The target is the head decoration protein from Blastopirellula.

Target sequence: MSYYDAVKDNWRAFGDIEEVAYADAAGETSGVKARVIEPDEKSLAKVDGLAALPGAYATLVLWDATLAGKKPVGGGVITQFDGTKWTVQAVQGAQWNTQWRCLCIRHRA

Starting minibinder sequence: SPSPEDRRKIASLRQLIQMTQNLIARYRRKMAEDPGNEAAQRFNRNLIADLRYDIAEYRAEIAELQ

In silico complex, binder last:
């Protein structure tokens, strides 16, 4: 099993990888690999009192290699295939900046 | 009057409104700081419009719980 195969297996075991579009004021890119996960407790501490609104927040983990040189920023918008939009609130680099953990608010539209 | 569960939900919605208003204010400031960038202006106007729609939905949810 190669290092690449082991990394792919970890992503599969933790959750589905999907393609999203990322956009901000500087431009947009599609084909971004992402995974939607529940925000951890540290991230939720920054958004006190929102535990009663399930589905209002998520962490979208974006794969840096698919971002075409962009860095996610606050105010960036992530669009899933079904049209669901998320506004980025906070960004944290992970895995030596190979992943970007984006705490996001789901649009109601 | 609302139940204890409904009061918690109302408080969370009010906090979400405040956070969304702060985002709108941030992007209005960014637009004022870069008025000649038409692509960024259009992106930020569309974002603000989406965020305003979300606030209206949050307020409607609060009204139903009261």
């Amino acid at each position: 099993m190669s290092y690449y195969d082991a990394v792919k297996d970890n992503w599969r075991a933790f959750g589905d990888i999907e393609e999203v579009a990322y956009a901000d004021a500087a431009g947009e890119t599609s084909g971004v690999k992402a995974r939607v996960i529940e925000p951890d407790e540290k991230s939720l501490a920054k958004v006190d009192g929102l535990a009663a609104l399930p589905g209002a927040y998520a962490t979208l983990v974006l794969w840096d290699a698919t971002l075409a040189g962009k860095k996610p920023v606050g105010g960036g918008v992530i669009t899933q295939f079904d049209g669901t939009k998320w506004t980025v609130q906070a960004v944290q680099g992970a895995q030596w900046n190979t992943q970007w953990r984006c705490l996001c608010i789901r649009h109601r539209a | 009057s609302p139940s204890p569960e409904d009061r918690r939900k109302i408080a969370s919605l009010r906090q979400l409104i405040q956070m969304t208003q702060n985002l709108i204010a941030r992007y209005r400031r960014k637009m004022a700081e870069d008025p000649g960038n038409e692509a960024a202006q259009r992106f930020n106007r569309n974002l603000i419009a989406d965020l305003r729609y979300d606030i209206a939905e949050y307020r409607a949810e609060i009204a139903e719980l009261q």

All the structures and binding changes described here were computed, and none was measured at the bench.

The first mutant carried two changes, M to I at position 19 in the binder's first helix and A to G at position 39 in its second. Neither old residue had contacts to speak of, since the starting design could not be placed reliably on the target. The pair was expected to improve binding, and the mutant became the incumbent. I19 now grazed the target's V47, L50 and Y57, and G39 just reached the target's A25. A branched hydrocarbon plausibly suited that greasy patch, but the contacts were light and the credit could not be divided.

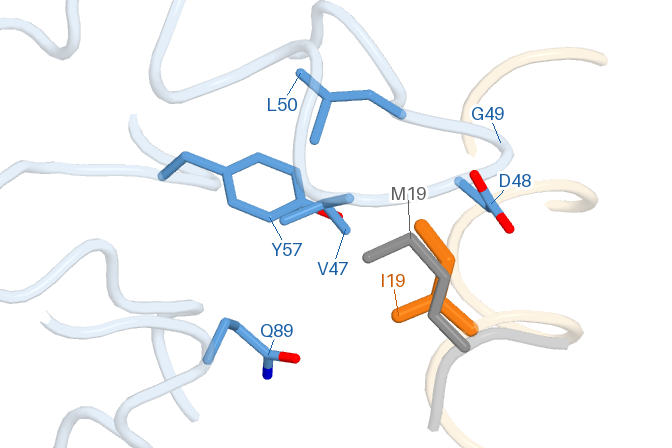
M to I at position 19 near the target's V47, L50 and Y57, with the old side chain in gray, the new one in orange and target residues in blue. Throughout, dashed lines are the polar contacts of just the one model drawn; only those that persist from model to model count as bonds in the text.

Next came K to R at position 9 with D to S at position 50. K9, in the first helix, had rested on the target's L53, while D50, in the second, had formed a salt bridge with the target's K85. Predicted binding suffered badly, and the mutant no longer settled into a definite pose. Serine could not replace a charge pair, and arginine may have fitted poorly against the leucine, but either change could have been responsible.

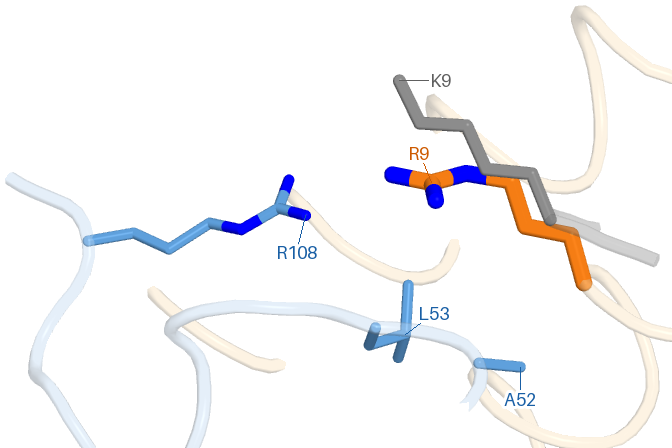
K to R at position 9, shown with the target's A52, L53 and R108.

Q to S at position 15 shortened a first-helix side chain that had only brushed the target's G49 and L50. With this change, the binder was predicted to hold the target about as before, and the incumbent stayed. S15 made a glancing contact with the target's D48, and a hydrogen bond from the binder's D54 to the target's H107 disappeared. The glutamine had probably contributed little at this stage.

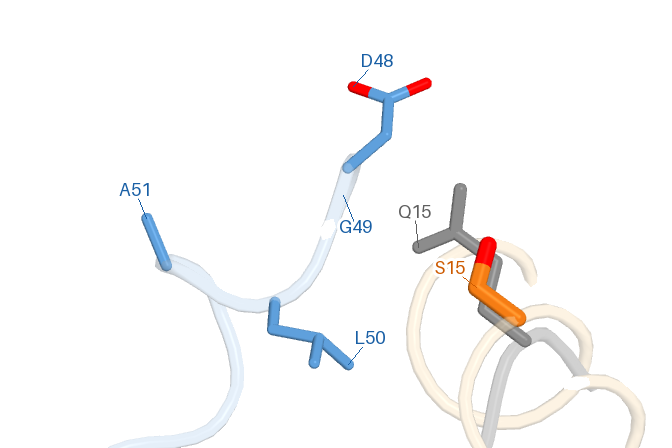
Q to S at position 15, beside the target's D48, G49, L50 and A51.

E to K at position 57 reversed the charge of a second-helix residue that lay against the target's R108. The change was expected to weaken binding severely, and no trustworthy pose remained. The likely reason was electrostatic, with a positive side chain now sitting where a negative one had complemented the arginine.

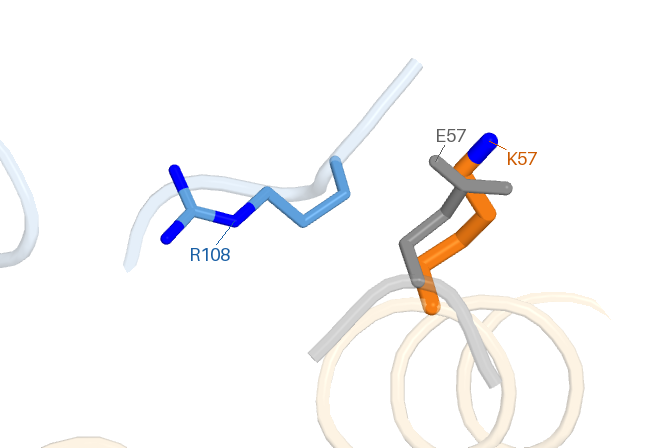
E to K at position 57, shown with the target's R108.

The next mutant combined S to M at position 12 with F to R at position 43. S12 had sat against the target's L53, and F43, in the second helix, had covered the target's A23, D24, A25 and V77. Modelled binding fell steeply, and the binder could not be placed with any certainty. Trading a broad aromatic contact for a charge looked costly, although methionine might also have crowded the target's loop around L53.

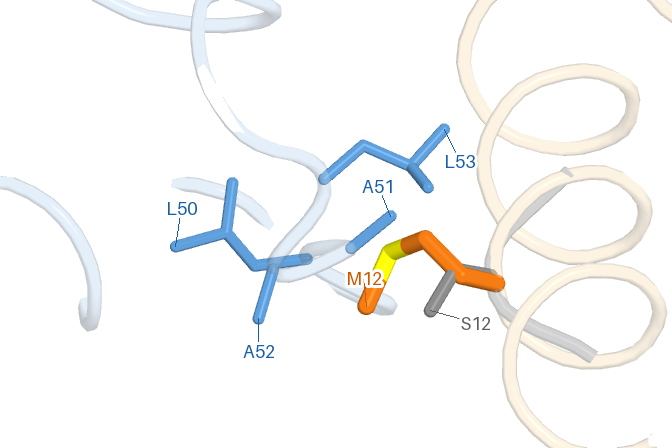
S to M at position 12, laid onto the earlier design's pose beside the target's L50, A51, A52 and L53.

L to Q at position 47 altered a second-helix residue that had packed against the target's G75. With glutamine there, the binder was predicted to grip far more avidly, and this mutant took over as the incumbent. Q47 lay against the target's V77, and the binder's L23 and A40 picked up the target's T87 and A25, respectively. The binder's L16 lost the target's I105, and its D54 lost the hydrogen bond to the target's H107. The helices appeared to have reseated, perhaps because an amide suited the backbone and threonine hydroxyl of the nearby strands better than leucine had.

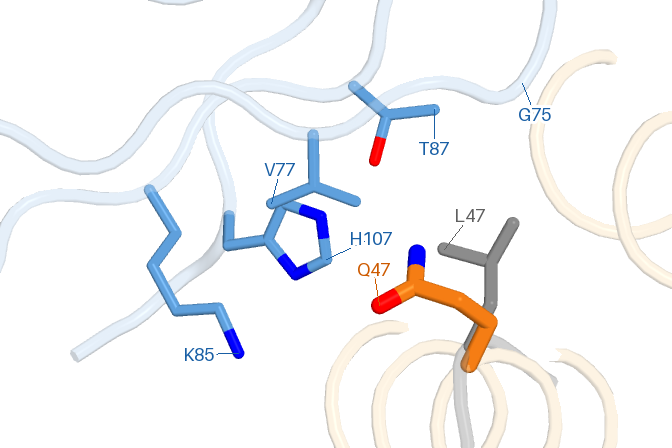
L to Q at position 47, among the target's G75, V77, K85, T87 and H107.

Y to H at position 27, in the first helix, replaced a ring that had packed on the target's G75 and hydrogen-bonded to its backbone. The change was expected to strengthen binding, and it was carried forward. H27 kept the packing without the hydrogen bond, while the binder's L16 regained the target's I105 and its I19 settled onto the target's Y57 and Q89. The smaller ring may have let the helix lie closer. In this new incumbent, the binder's Q47 also hydrogen-bonded to the target's G75 backbone and T87, so G75 still had a polar partner.

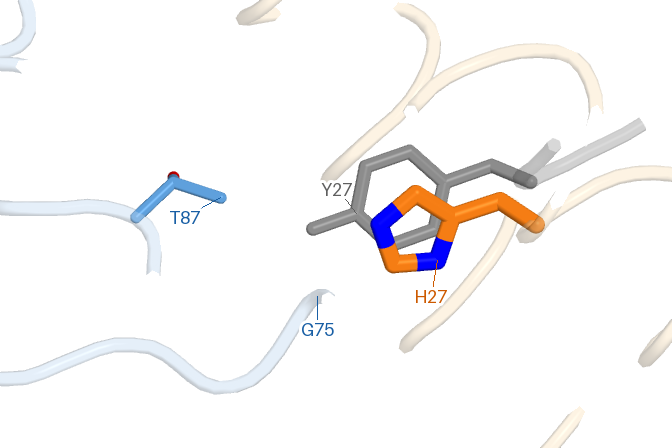
Y to H at position 27, shown with the target's G75 and T87.

F to Y at position 43 added a hydroxyl to the ring covering the target's A23, D24, A25 and V77. Computed binding dropped sharply, and the pose became unreliable. The site presumably had no room for the extra oxygen, or no partner to compensate for burying it.

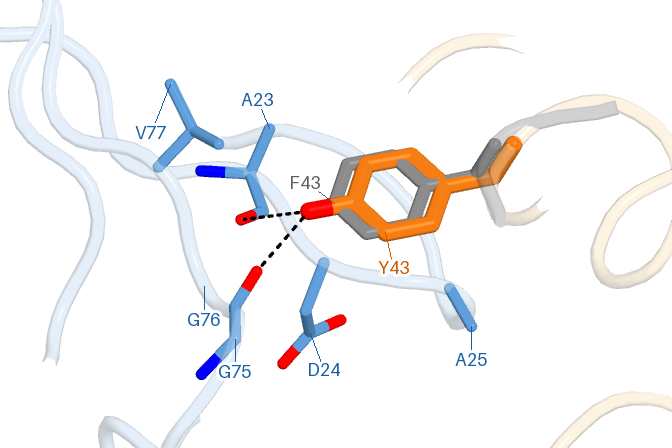
F to Y at position 43, over the target's A23, D24, A25, G75 and V77.

Q to K at position 47 replaced the amide that bonded to the target's G75 backbone and T87 and rested on its V77. With lysine, the binder was predicted to hold the target far less well, and no convincing pose emerged. An amide can both donate and accept hydrogen bonds, whereas lysine only donates, and its charge was probably expensive to bring into the interface.

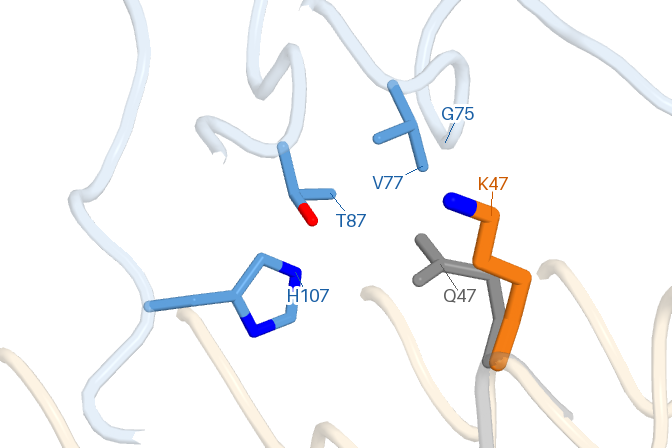
Q to K at position 47, laid onto the earlier design's pose near the target's G75, V77, T87 and H107.

F to I at position 43 put an aliphatic side chain in place of the ring on the target's A23 to A25 and V77. This was expected to weaken binding greatly, and it left the binder without a dependable placement. Hydrophobicity alone was apparently not enough. Taken with tyrosine, and more loosely with arginine, the result suggested that the site needed a flat, wholly nonpolar ring.

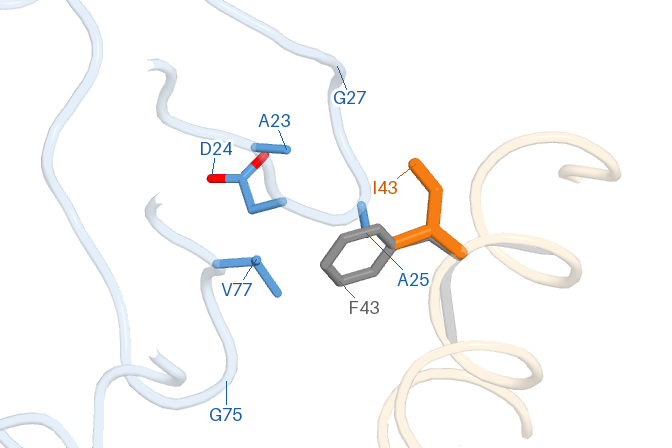
F to I at position 43, laid onto the earlier design's pose by the target's A23, D24, A25 and V77.

E to W at position 61, near the end of the second helix, changed a residue that had formed a salt bridge with the target's R108. Predicted binding suffered heavily. W61 packed against the target's L53 instead, and that hydrophobic contact seemed a poor exchange for the charge pair.

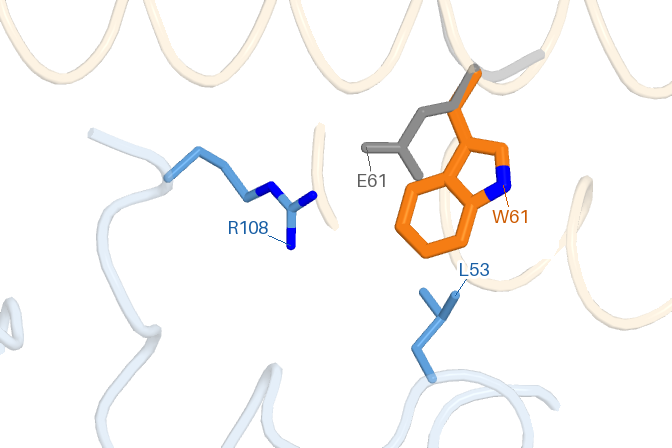
E to W at position 61, shown with the target's L53 and R108.

Q to M at position 47 put a side chain of similar length in place of the glutamine that touched the target's V77 and bonded to its G75 and T87. With methionine, the binder was expected to bind far less avidly, and its position on the target became uncertain. Leucine, lysine and methionine had now all fared much worse than glutamine, which pointed to the neutral amide's hydrogen bonds as the feature that mattered.

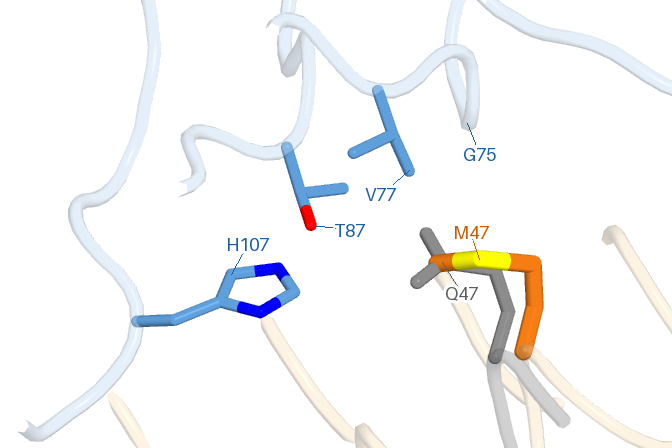
Q to M at position 47, near the target's G75, V77, T87 and H107.

S to G at position 12 was then paired with L to Y at position 13. In the incumbent, S12 had hydrogen-bonded to the backbone of the target's G49 and packed on that residue and L53, which the binder's L13 also touched. The pair was expected to leave binding essentially as it was, and it was not kept. G12 only skimmed the target's G49, L50 and L53, while Y13 stayed on L53. The binder's Q15 and L16 gained the target's L50 and its I19 gained the target's I105, but L16 let go of the target's Y57. Gains and losses may simply have cancelled.

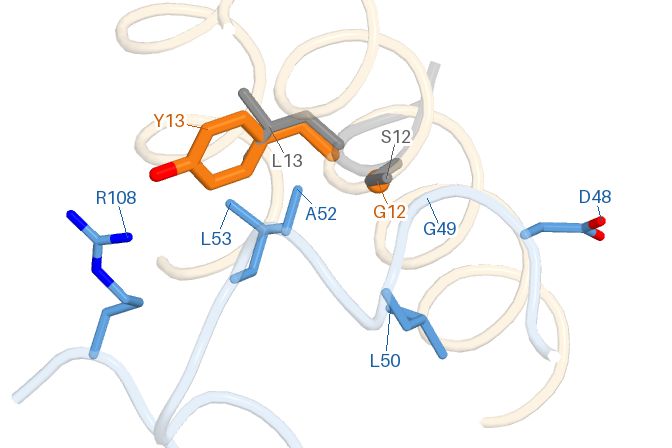
S to G at position 12 and L to Y at position 13, beside the target's G49, L50, A52 and L53.

K to M at position 9 removed the charge from a residue that by now made only faint contact with the target's A52. Modelled binding deteriorated greatly. M9 packed on the target's L53, while the binder's I19 lost the target's Q89. These small shifts did not explain so large a drop, although the earlier mutant with arginine here had also done badly.

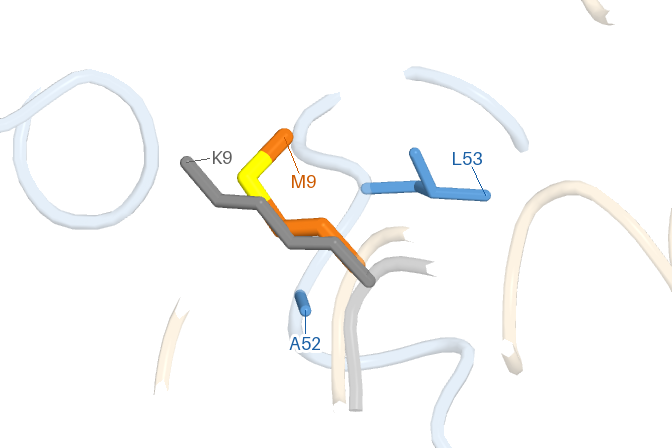
K to M at position 9, shown with the target's A52 and L53.

Q to I at position 15 introduced a branched hydrophobic residue where glutamine had grazed the target's A45 and G49. With this change, the binder was predicted to bind much more weakly. I15 packed on the target's G49 and L50, and the binder's S12 and L16 also met L50. However, the binder's L16 and I19 both came off the target's Y57, and I19 lost the target's Q89 too. Since serine had been tolerated, the likely trouble was that isoleucine drew the helix toward the loop and away from more valuable packing on the strands.

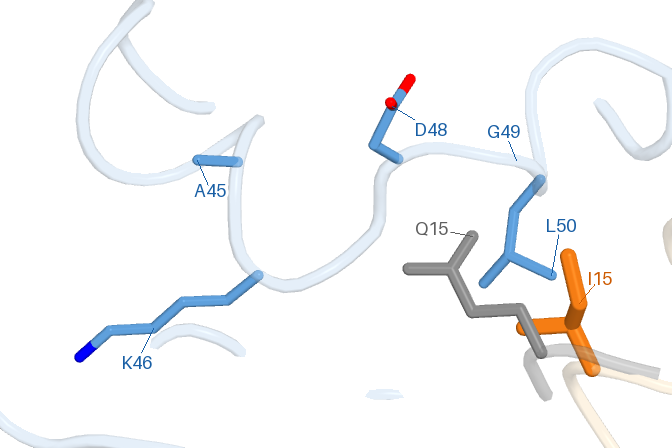
Q to I at position 15, near the target's A45, D48, G49 and L50.

I to Q at position 19 made a polar residue of one that had packed on the target's Y57 and Q89. The change was expected to weaken binding drastically. Q19 lay against the target's V47 instead, and the effects reached the second helix, where the binder's Q47 lost its bond to the target's T87 and its L51 and D54 both lost the target's H107. The isoleucine had probably helped to seat the whole binder.

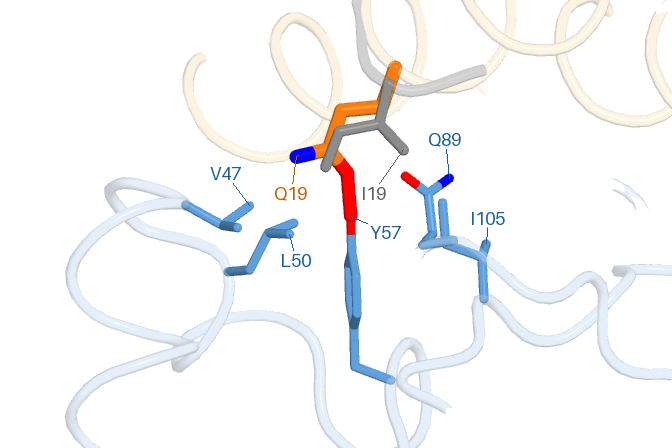
I to Q at position 19, among the target's V47, L50, Y57, Q89 and I105.

L to Y at position 13 was tried again, this time with Y to H at position 53. The binder's L13 had packed on the target's L53, and its Y53, in the second helix, on the target's R108 and A109. Predicted binding improved, and this mutant became the incumbent. Y13 kept the contact with L53, whereas H53 only just reached the target's A109. The binder's Q15 gained the target's L50, and its I19 gained the target's I105. Both contacts had also appeared in the other mutant carrying Y13, hinting that the tyrosine adjusted the first helix, but neither change was tested alone.

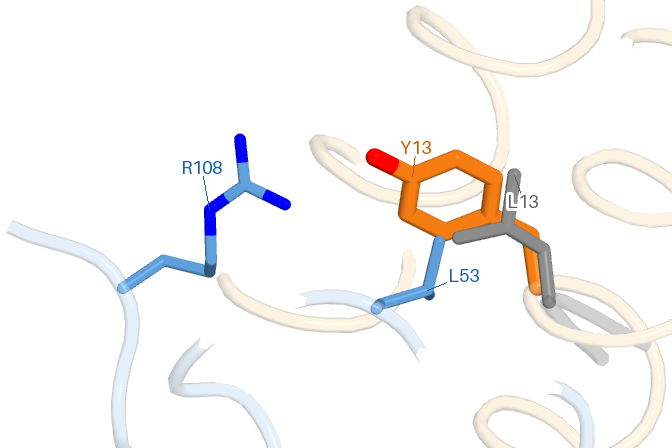
L to Y at position 13, shown with the target's L53 and R108.

N to V at position 44 was combined with E to K at position 61, both in the second helix. N44 had lightly touched the target's A25, and E61 had made the salt bridge to the target's R108. With these changes, the binder was predicted to hold far less avidly, and it had no well-defined pose. Repulsion between lysine and arginine would fit the other results around R108, although valine, a weak helix former, could have shared the blame.

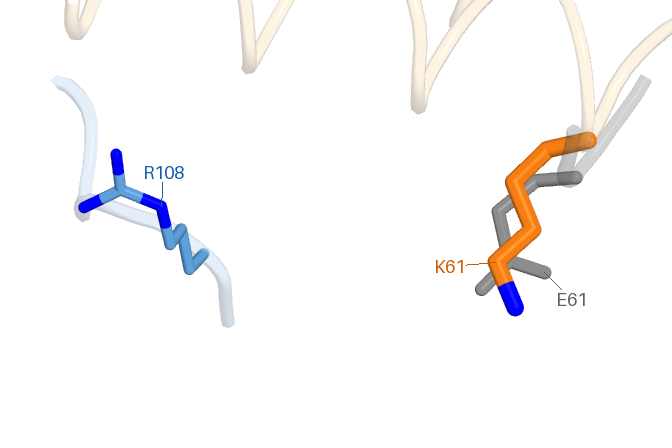
E to K at position 61, shown with the target's R108.

The best design overall was therefore the incumbent carrying Y13, I19, H27, G39, Q47 and H53. It was predicted to bind far better than the starting design, through an interface modelled with confidence.

Final sequence: SPSPEDRRKIASYRQLIQITQNLIARHRRKMAEDPGNEGAQRFNRNQIADLRHDIAEYRAEIAELQ

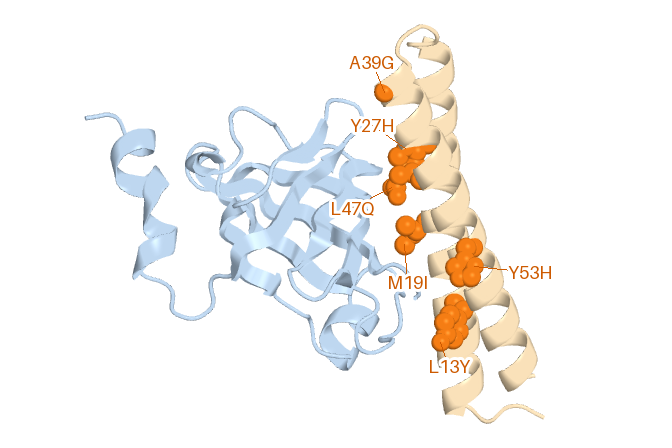
The whole final complex, with the target in pale blue, the binder in pale orange and the side chains that differ from the start as orange spheres.

The predictions favored a binder whose second helix met three needs. Position 43 called for phenylalanine over the target's A23 to A25 and V77, with neither tyrosine nor isoleucine an adequate substitute. Position 47 called for glutamine, bonding to the target's G75 backbone and T87, in preference to a hydrophobic or positive side chain. The target's H107 and R108 called for acidic neighbours, supplied by the binder's D54, E57 and E61, with its L51 and Y58 packing alongside. Lysine near that arginine, or giving up the salt bridge for tryptophan, was strongly disfavored.

On the first helix, the predictions favored nonpolar packing by L16, I19 and L23 across the target's Y57, T87, Q89 and I105, with isoleucine much preferred to glutamine at position 19. Histidine did better than tyrosine at position 27, beside the target's G75. Facing the target's loop from L50 to L53, the best design had K9, S12, Y13 and Q15, and making position 9 or 15 hydrophobic was a move to avoid, since added contact with that loop came with lost packing on the strands and much weaker predicted binding.